Biochemist: The target is an IrrE N-terminal-like domain-containing protein from Pseudomonadaceae, possibly just one domain of it: MIVSTQKAVEFAKQALQLAWDGNLPVKPEVIAQALVVFKKDDATGAVENVPIRVRRQNSFSLGTASGQASLENTSEGWAYFCDYNGDEISYRNRFTVAHELGHVLLRHVHEGKNRLRDSTFGNSDPVERAANTFAAELIMPEQKVREMFIGSPTVQQLAEAFGVSNAAMSYRLQNLGLVR

The starting design is a 76-residue minibinder: MDDDDIYVVVPRGREDEGRRVYEEILEVLAEYFRENPEKREAFREYKERNPDPAGVLQSPEQIRELLREFEEELER

Predicted structure:
Amino acid sequence: MIVSTQKAVEFAKQALQLAWDGNLPVKPEVIAQALVVFKKDDATGAVENVPIRVRRQNSFSLGTASGQASLENTSEGWAYFCDYNGDEISYRNRFTVAHELGHVLLRHVHEGKNRLRDSTFGNSDPVERAANTFAAELIMPEQKVREMFIGSPTVQQLAEAFGVSNAAMSYRLQNLGLVR
Amino acid sequence: MDDDDIYVVVPRGREDEGRRVYEEILEVLAEYFRENPEKREAFREYKERNPDPAGVLQSPEQIRELLREFEEELER
Repeated sequence: MIVSTQKAVEFAKQALQLAWDGNLPVKPEVIAQALVVFKKDDATGAVENVPIRVRRQNSFSLGTASGQASLENTSEGWAYFCDYNGDEISYRNRFTVAHELGHVLLRHVHEGKNRLRDSTFGNSDPVERAANTFAAELIMPEQKVREMFIGSPTVQQLAEAFGVSNAAMSYRLQNLGLVR
Repeated sequence: MDDDDIYVVVPRGREDEGRRVYEEILEVLAEYFRENPEKREAFREYKERNPDPAGVLQSPEQIRELLREFEEELER
């Protein structure tokens, strides 16, 4: 499993390279569903192609969690699921899907259980930090943020373009060294 | 042992390429450990200390690079 924030950035860039159409806002559900994972099926020893699916849930199903990532055996075979809470607002949903995709691609999700989760720790957890780092790069790609920043936009203009909250965009700009 | 960490990601519609890449990675590892059977346990321990193997979108070349980095660490 991958917990390096530098590797999380690299993996997000690779996912964008493979599956992003270049348009804003980045749609992590489109990216996730455009990718297939090849891994060994422990039961058969065969290499299987495992799709990634995005699944709308609700607060009844998720409780206090905003989302979850799992590997589940369905009637159509194994699939990864990136679950989000449809009761939350759209920019939170987008970030949540990107976060759960990060768990899938950073190898935090293990087979054999419905509703598997890699981590029980809070946001200071290295696993969760790596997934957050992956999500930030996926949703607000560094090159695209820098490109658009040249036009002297407001934070709100950038946040609207990237489909994120003003707070998330402000934090991203500080992390990239574009503002104080 | 090490193939439970192998994870090849491709765009949908390129599944044949994904399978070929996965099988090539297995072959690279199998050849390496056929020639270096005594290094198998040390490599497992190296991977545990370095949980970020070559890229999420693995290729045979990235696995060869990982093996080179492993050997450089053994020589230190």

Where do they meet?

Structural biologist: Binder residues 8 to 11 form a strand that pairs with the target strand carrying V36 and F38. The binder's first helix covers F38, while its loop around positions 51 to 57 lies near target K7, F11, L105 and R107. All structures and outcomes here are computed predictions, with nothing measured in a lab.

Biochemist: Binder V56 rests on target F11 and L105, and binder Q58 grazes target R107. Would you classify V56N/Q58E as affinity-enhancing, affinity-reducing or neutral?

Structural biologist: Neutral, as predicted, so the start remains our working design. N56 keeps F11 but loses L105, and E58 finds no steady partner. Valine seems dispensable here.

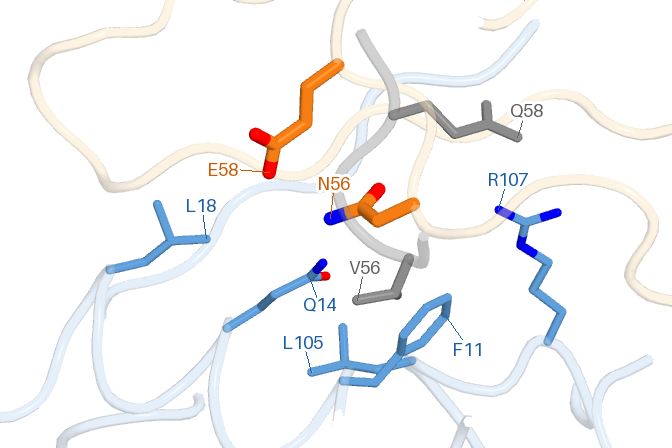
V56N/Q58E near target F11, L105 and R107, with old side chains gray, new ones orange and target residues blue. Each close-up shows one of several predicted models, with close polar atoms joined by dashes; the text follows the consensus of the predictions, so the two can differ.

Biochemist: Binder P53 only brushes target K7 and R107. Does P53D improve or worsen binding?

Structural biologist: It improves predicted binding and joins the working design. D53 makes no stable contact, but binder P51 reaches target I2, and the backbone hydrogen bond to R107 passes from binder G55 to A54. Removing proline may let the loop resettle, or an acid may suit these positive neighbors.

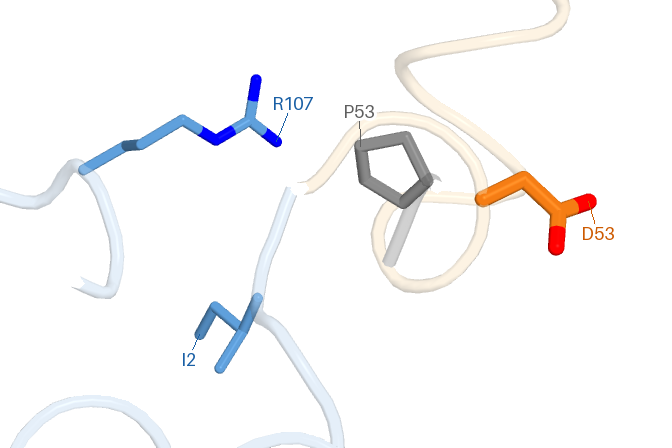
P53D with target I2 and R107.

Biochemist: Binder V10 and E15 both lean on target F38. True or false: V10R/E15Q weakens binding.

Structural biologist: True, it is predicted to weaken. R10 preserves the backbone bond to target V36 but leaves F38, which Q15 still touches. Losing valine's cover of the ring or glutamate's charge could be responsible.

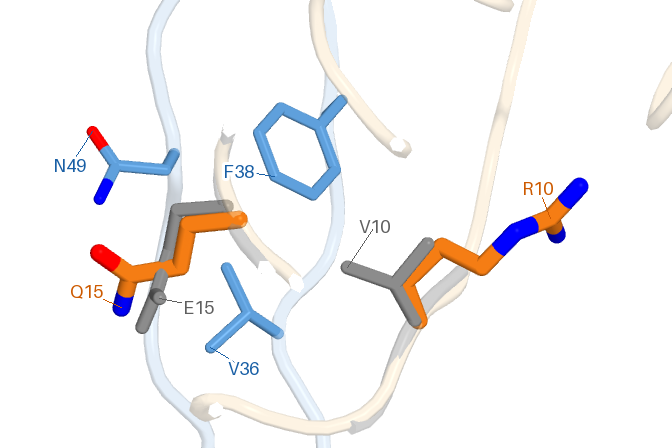
V10R/E15Q beside target V36, F38 and N49.

Biochemist: In the binder strand, V9 touches target L35 and L105, and P11 meets target L18. Would V9W/P11M strengthen binding?

Structural biologist: No, modelled binding weakens greatly. W9 touches more of the target, including F11, Q14 and A15, and M11 adds target A19, but the binder loop loses contacts with target I2, S4 and K7. The added bulk may displace it.

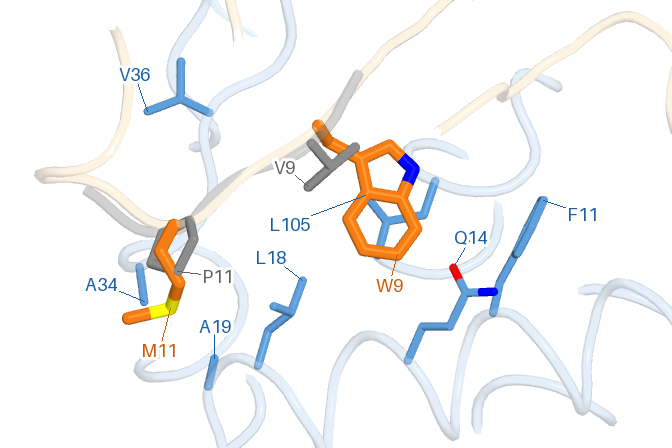
V9W/P11M among target F11, Q14, L18, A19 and L105.

Biochemist: Imagine E15S/E48N, changing binder E15 on target F38 and binder E48, which skims target M1. How would affinity compare?

Structural biologist: Predicted affinity is lower than the working design's. S15 hardly reaches F38, and N48 has no lasting contact. Serine may be too short to cover the ring, though neither substitution is isolated.

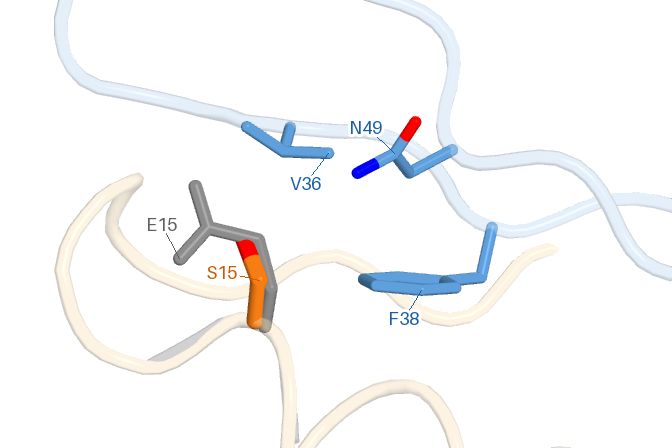
E15S near target V36, F38 and N49.

Biochemist: Binder R12 hydrogen-bonds to the backbone of target Q33 and A34, and binder A54's backbone bonds to target R107. Would R12F/A54L bind less well?

Structural biologist: Yes, less well in the prediction. L54 keeps its bond and settles against R107, while F12 retains A34 but loses Q33. Phenylalanine's side chain cannot donate that hydrogen bond, which may be the cost.

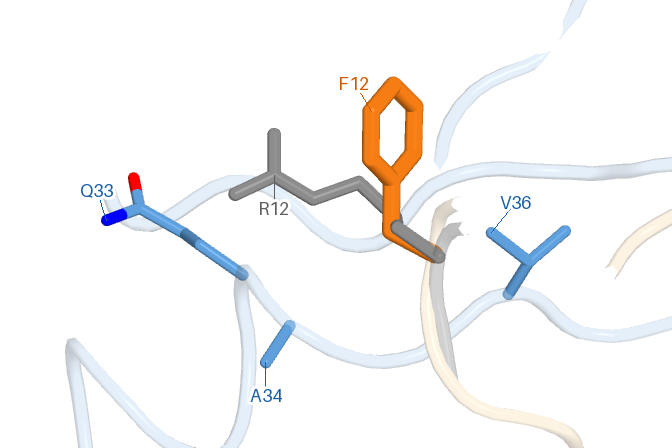
R12F beside target Q33, A34 and V36.

Biochemist: Binder D5 bonds through its backbone to target R107, and binder E15 lies on target F38. How would you classify D5N/E15N?

Structural biologist: As affinity-reducing, by prediction. N5 adds a hydrogen bond to R107 and N15 still touches F38, so their contacts don't explain it. Removing two negative charges might matter at this lysine- and arginine-bearing site.

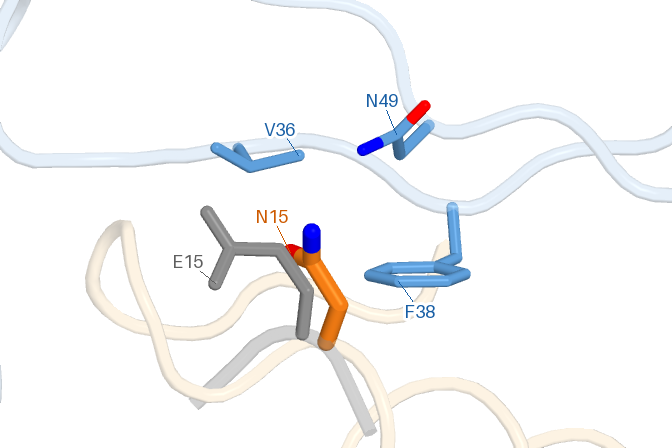
E15N with target V36, F38 and N49.

Biochemist: Binder D52 hydrogen-bonds to target S4 and touches K7, while binder V56 sits on target F11. Does D52A/V56A help or hurt?

Structural biologist: Neither; computed binding looks unchanged, so it isn't kept. A52 shifts to target L106, and A56 keeps F11 while bonding to target L105's backbone. These gains may offset contacts lost at the target's N-terminus.

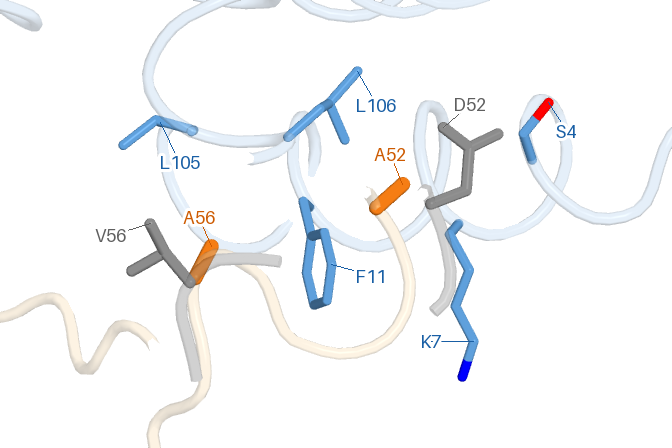
D52A/V56A near target S4, F11, L105 and L106, with the old binder overlaid on the new pose.

Biochemist: Binder V10 contacts target V36 and F38, and binder A54 bonds to target R107. True or false: V10I/A54I makes a weaker binder.

Structural biologist: True, according to the prediction. I10 retains valine's contacts, whereas I54 lies against R107 without the backbone bond. A branched residue may suit that loop poorly, but I10 could also contribute.

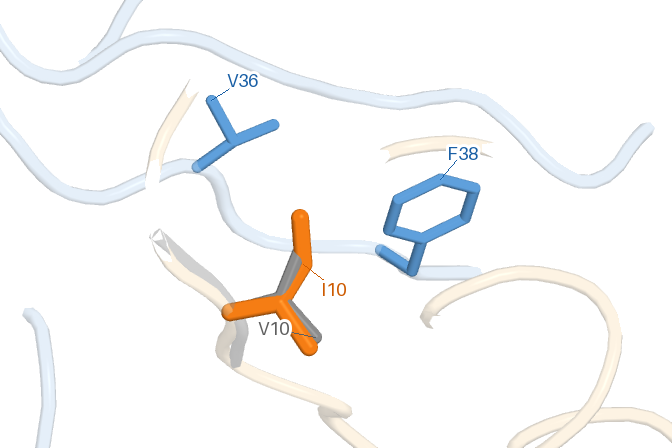
V10I against target V36 and F38.

Biochemist: Binder V8 pairs with target F38 through the backbone, and binder G55 grazes target F11 and R107. Would binding get stronger with V8E/G55Q?

Structural biologist: No, it is expected to stay about the same, and the working design stands. Q55 gains contact with F11, and E8 keeps the strand pairing, which probably depends little on this side chain.

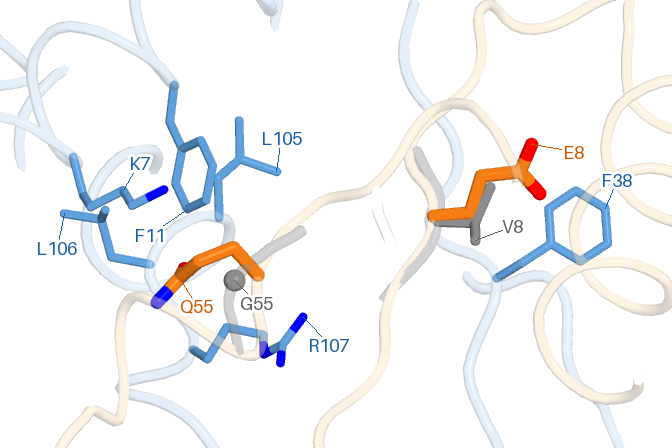
V8E/G55Q with target F11, F38 and R107.

Biochemist: Picture V9M/P11L, replacing the binder residues that meet target L35, L105 and L18. Where would affinity land?

Structural biologist: Far lower, as modelled. M9 loses L35 and reaches target Q14 and L18, while L11 adds target A19 and A34. Binder Y7 also loses its bond to target Y80. Again, enlarging this pair seems to disturb neighboring contacts.

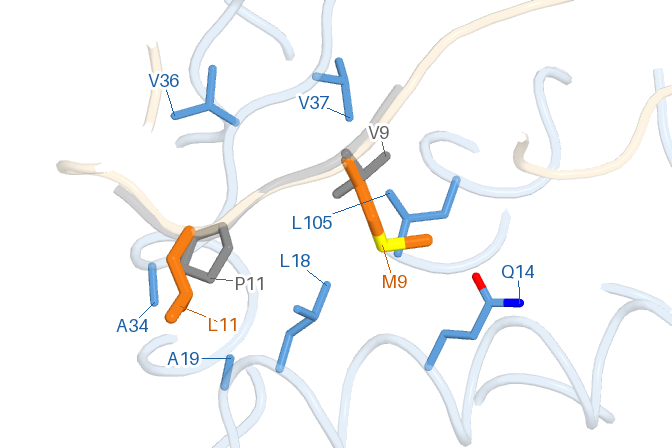
V9M/P11L among target Q14, L18, A19, A34 and L105.

Biochemist: Binder Y7 lies against target V37, K39 and R107 and hydrogen-bonds to Y80. Binder Q58 scarcely reaches target Q14 and L18. Would Y7E/Q58N bind less well?

Structural biologist: No, it is predicted to bind better, and both substitutions carry forward. E7 keeps the Y80 bond and adds a salt bridge to R107, while N58 settles against Q14 and L18. The charge pairing is a plausible cause, though the two substitutions aren't separated.

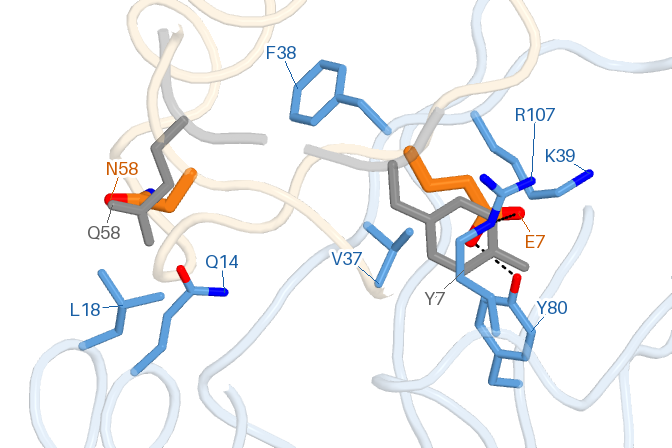
Y7E/Q58N with target Q14, L18, K39, Y80 and R107.

Biochemist: Binder D2, in the N-terminal tail, and I25, in the first helix, lack steady target contacts. Is D2S/I25V enhancing, reducing or neutral?

Structural biologist: Neutral for predicted affinity, and not adopted. Neither new residue engages the target either, which likely explains it.

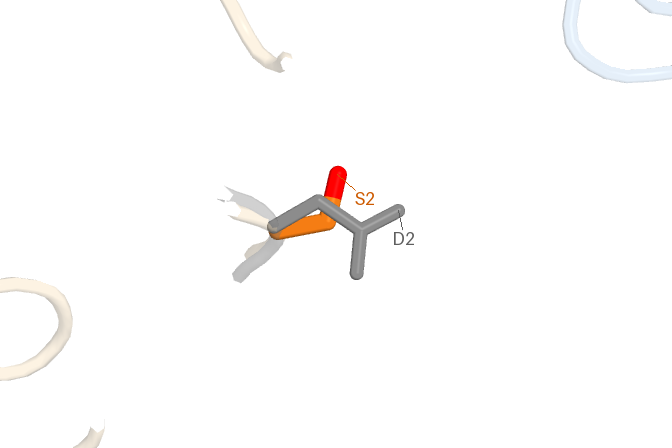
D2S, with no target residue close enough to show.

Biochemist: Binder D52 now bonds to target H108, and binder V56 contacts target Q14, L105 and R107. Can you tell me whether D52A/V56M improves or worsens binding?

Structural biologist: It improves computed binding and becomes the working design. A52 nestles against target K7 and L106, and M56 spans target F11, Q14 and L105. Since D52A/V56A is neutral, methionine's longer nonpolar reach may be the difference, but that comparison lacks Y7E/Q58N.

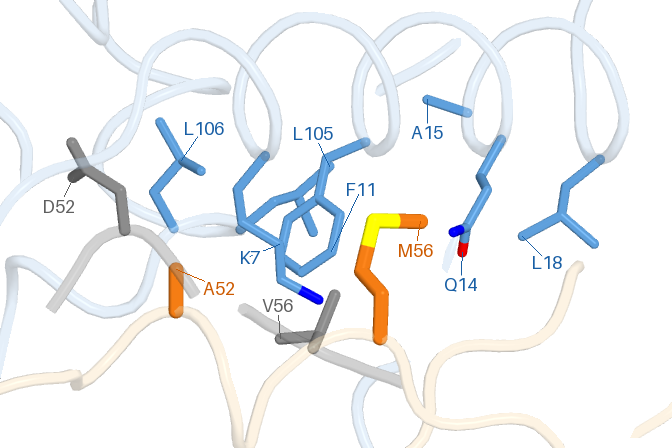
D52A/V56M among target K7, F11, Q14, L105 and L106.

Biochemist: Binder D5 now forms a salt bridge with target R107, though close to the like-charged target D42. Binder G55 skims target F11, L105 and R107. True or false: D5W/G55Q weakens binding.

Structural biologist: True, and the predicted loss is large. W5 keeps the backbone bond to R107 but forfeits the salt bridge, and Q55 makes only glancing contacts. G55Q is tolerated alongside V8E, so suspicion falls on D5W, although the background has changed.

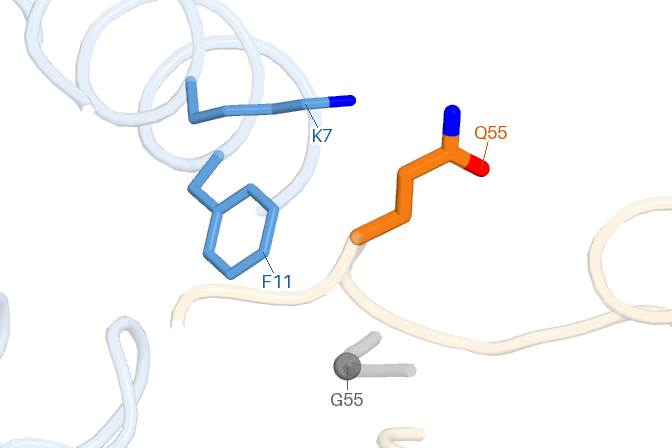
G55Q near target K7 and F11, with the old binder superimposed on the new pose.

Biochemist: Binder R12 holds target Q33 and A34, while binder A54 now just brushes target R107. Would a design carrying R12E/A54N bind more strongly?

Structural biologist: No, it is expected to weaken instead. E12 loses the Q33 bond, and N54 stays marginal. Glutamate has no side-chain donor for a backbone carbonyl, which may account for the drop.

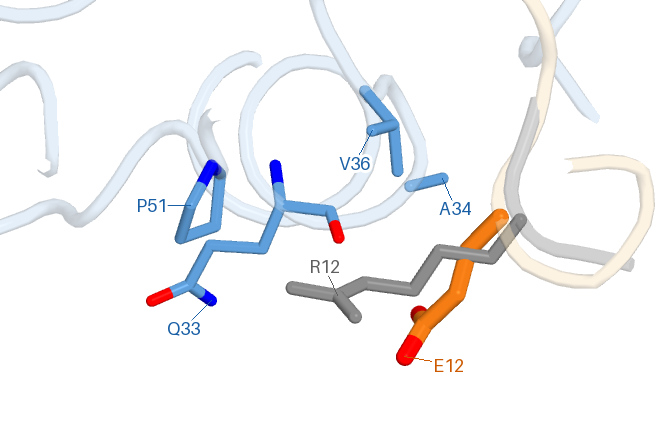
R12E beside target Q33, A34 and V36.

Biochemist: Binder I6 lightly touches target F38, K39 and R107. Suppose it changes together with R12, the binder's link to target Q33, giving I6E/R12F. How does affinity compare?

Structural biologist: Modelled affinity is lower. E6 gains a salt bridge to R107, but F12 loses Q33, and binder E7 loses target V37 and Y80. Those losses may outweigh the new charge pair.

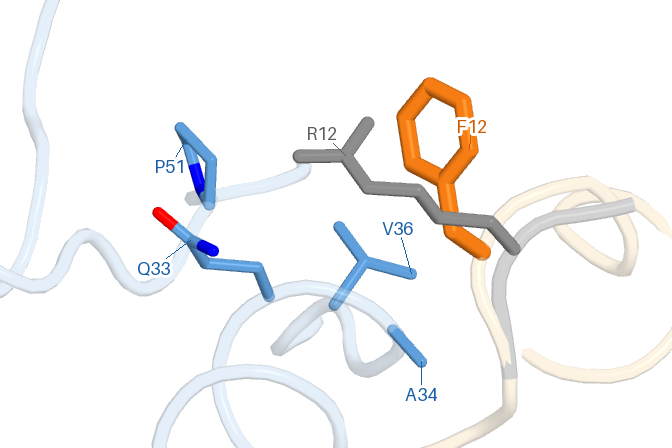
R12F with target Q33, A34, V36 and P51.

Biochemist: Binder A52 sits against target K7 and L106. Would A52L bind less well than the working design?

Structural biologist: Yes, far less well by prediction. L52 touches target S4 and K7 but leaves L106, and binder E7's bond to target Y80 disappears. Leucine is probably too large for the space alanine occupies.

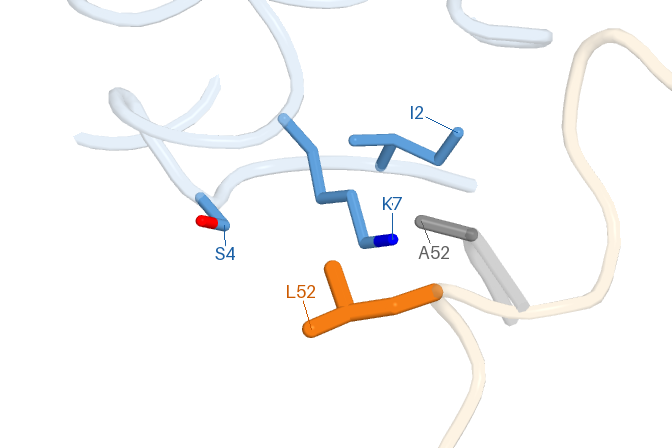
A52L near target I2, S4 and K7, with the old binder overlaid on the new pose.

Biochemist: Which design is best overall?

Structural biologist: The one carrying Y7E/D52A/P53D/V56M/Q58N. It is predicted to bind far better than the start, with a confidently modelled interface. Its sequence is: MDDDDIEVVVPRGREDEGRRVYEEILEVLAEYFRENPEKREAFREYKERNPADAGMLNSPEQIRELLREFEEELER

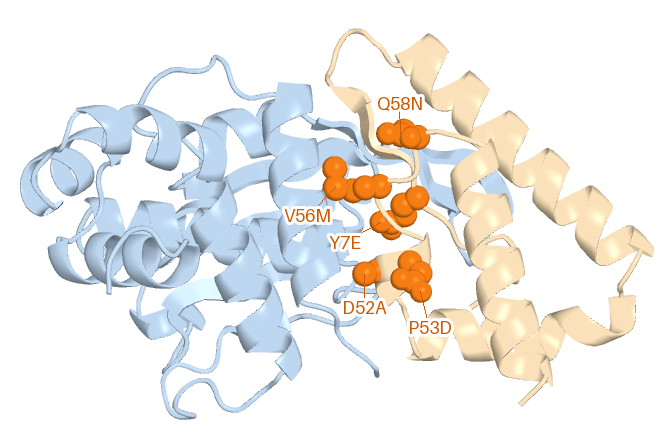
The whole final complex, with the target pale blue, the binder pale orange and side chains that differ from the start as orange spheres.

Biochemist: So what does this target want from a binder?

Structural biologist: The predictions favor a binder strand paired with target V36 and F38, with binder V10, E15, R19 and Y22 gathered around the F38 ring. They favor compact residues at binder 9 and 11, and arginine at 12 to bond to target Q33's backbone. Acids at binder 4, 5 and 7 complement target K40 and R107. In the binder loop, the favored combination is a small alanine at 52, aspartate rather than proline at 53, and methionine at 56 reaching target F11 and L105.

They disfavor leucine at binder 52, enlarging 9 and 11 together, and designs that replace D5, V10, R12, E15 or A54, though the evidence for those five comes only from paired substitutions. Extra contacts from a bigger side chain are no sign of better predicted binding when established ones are lost.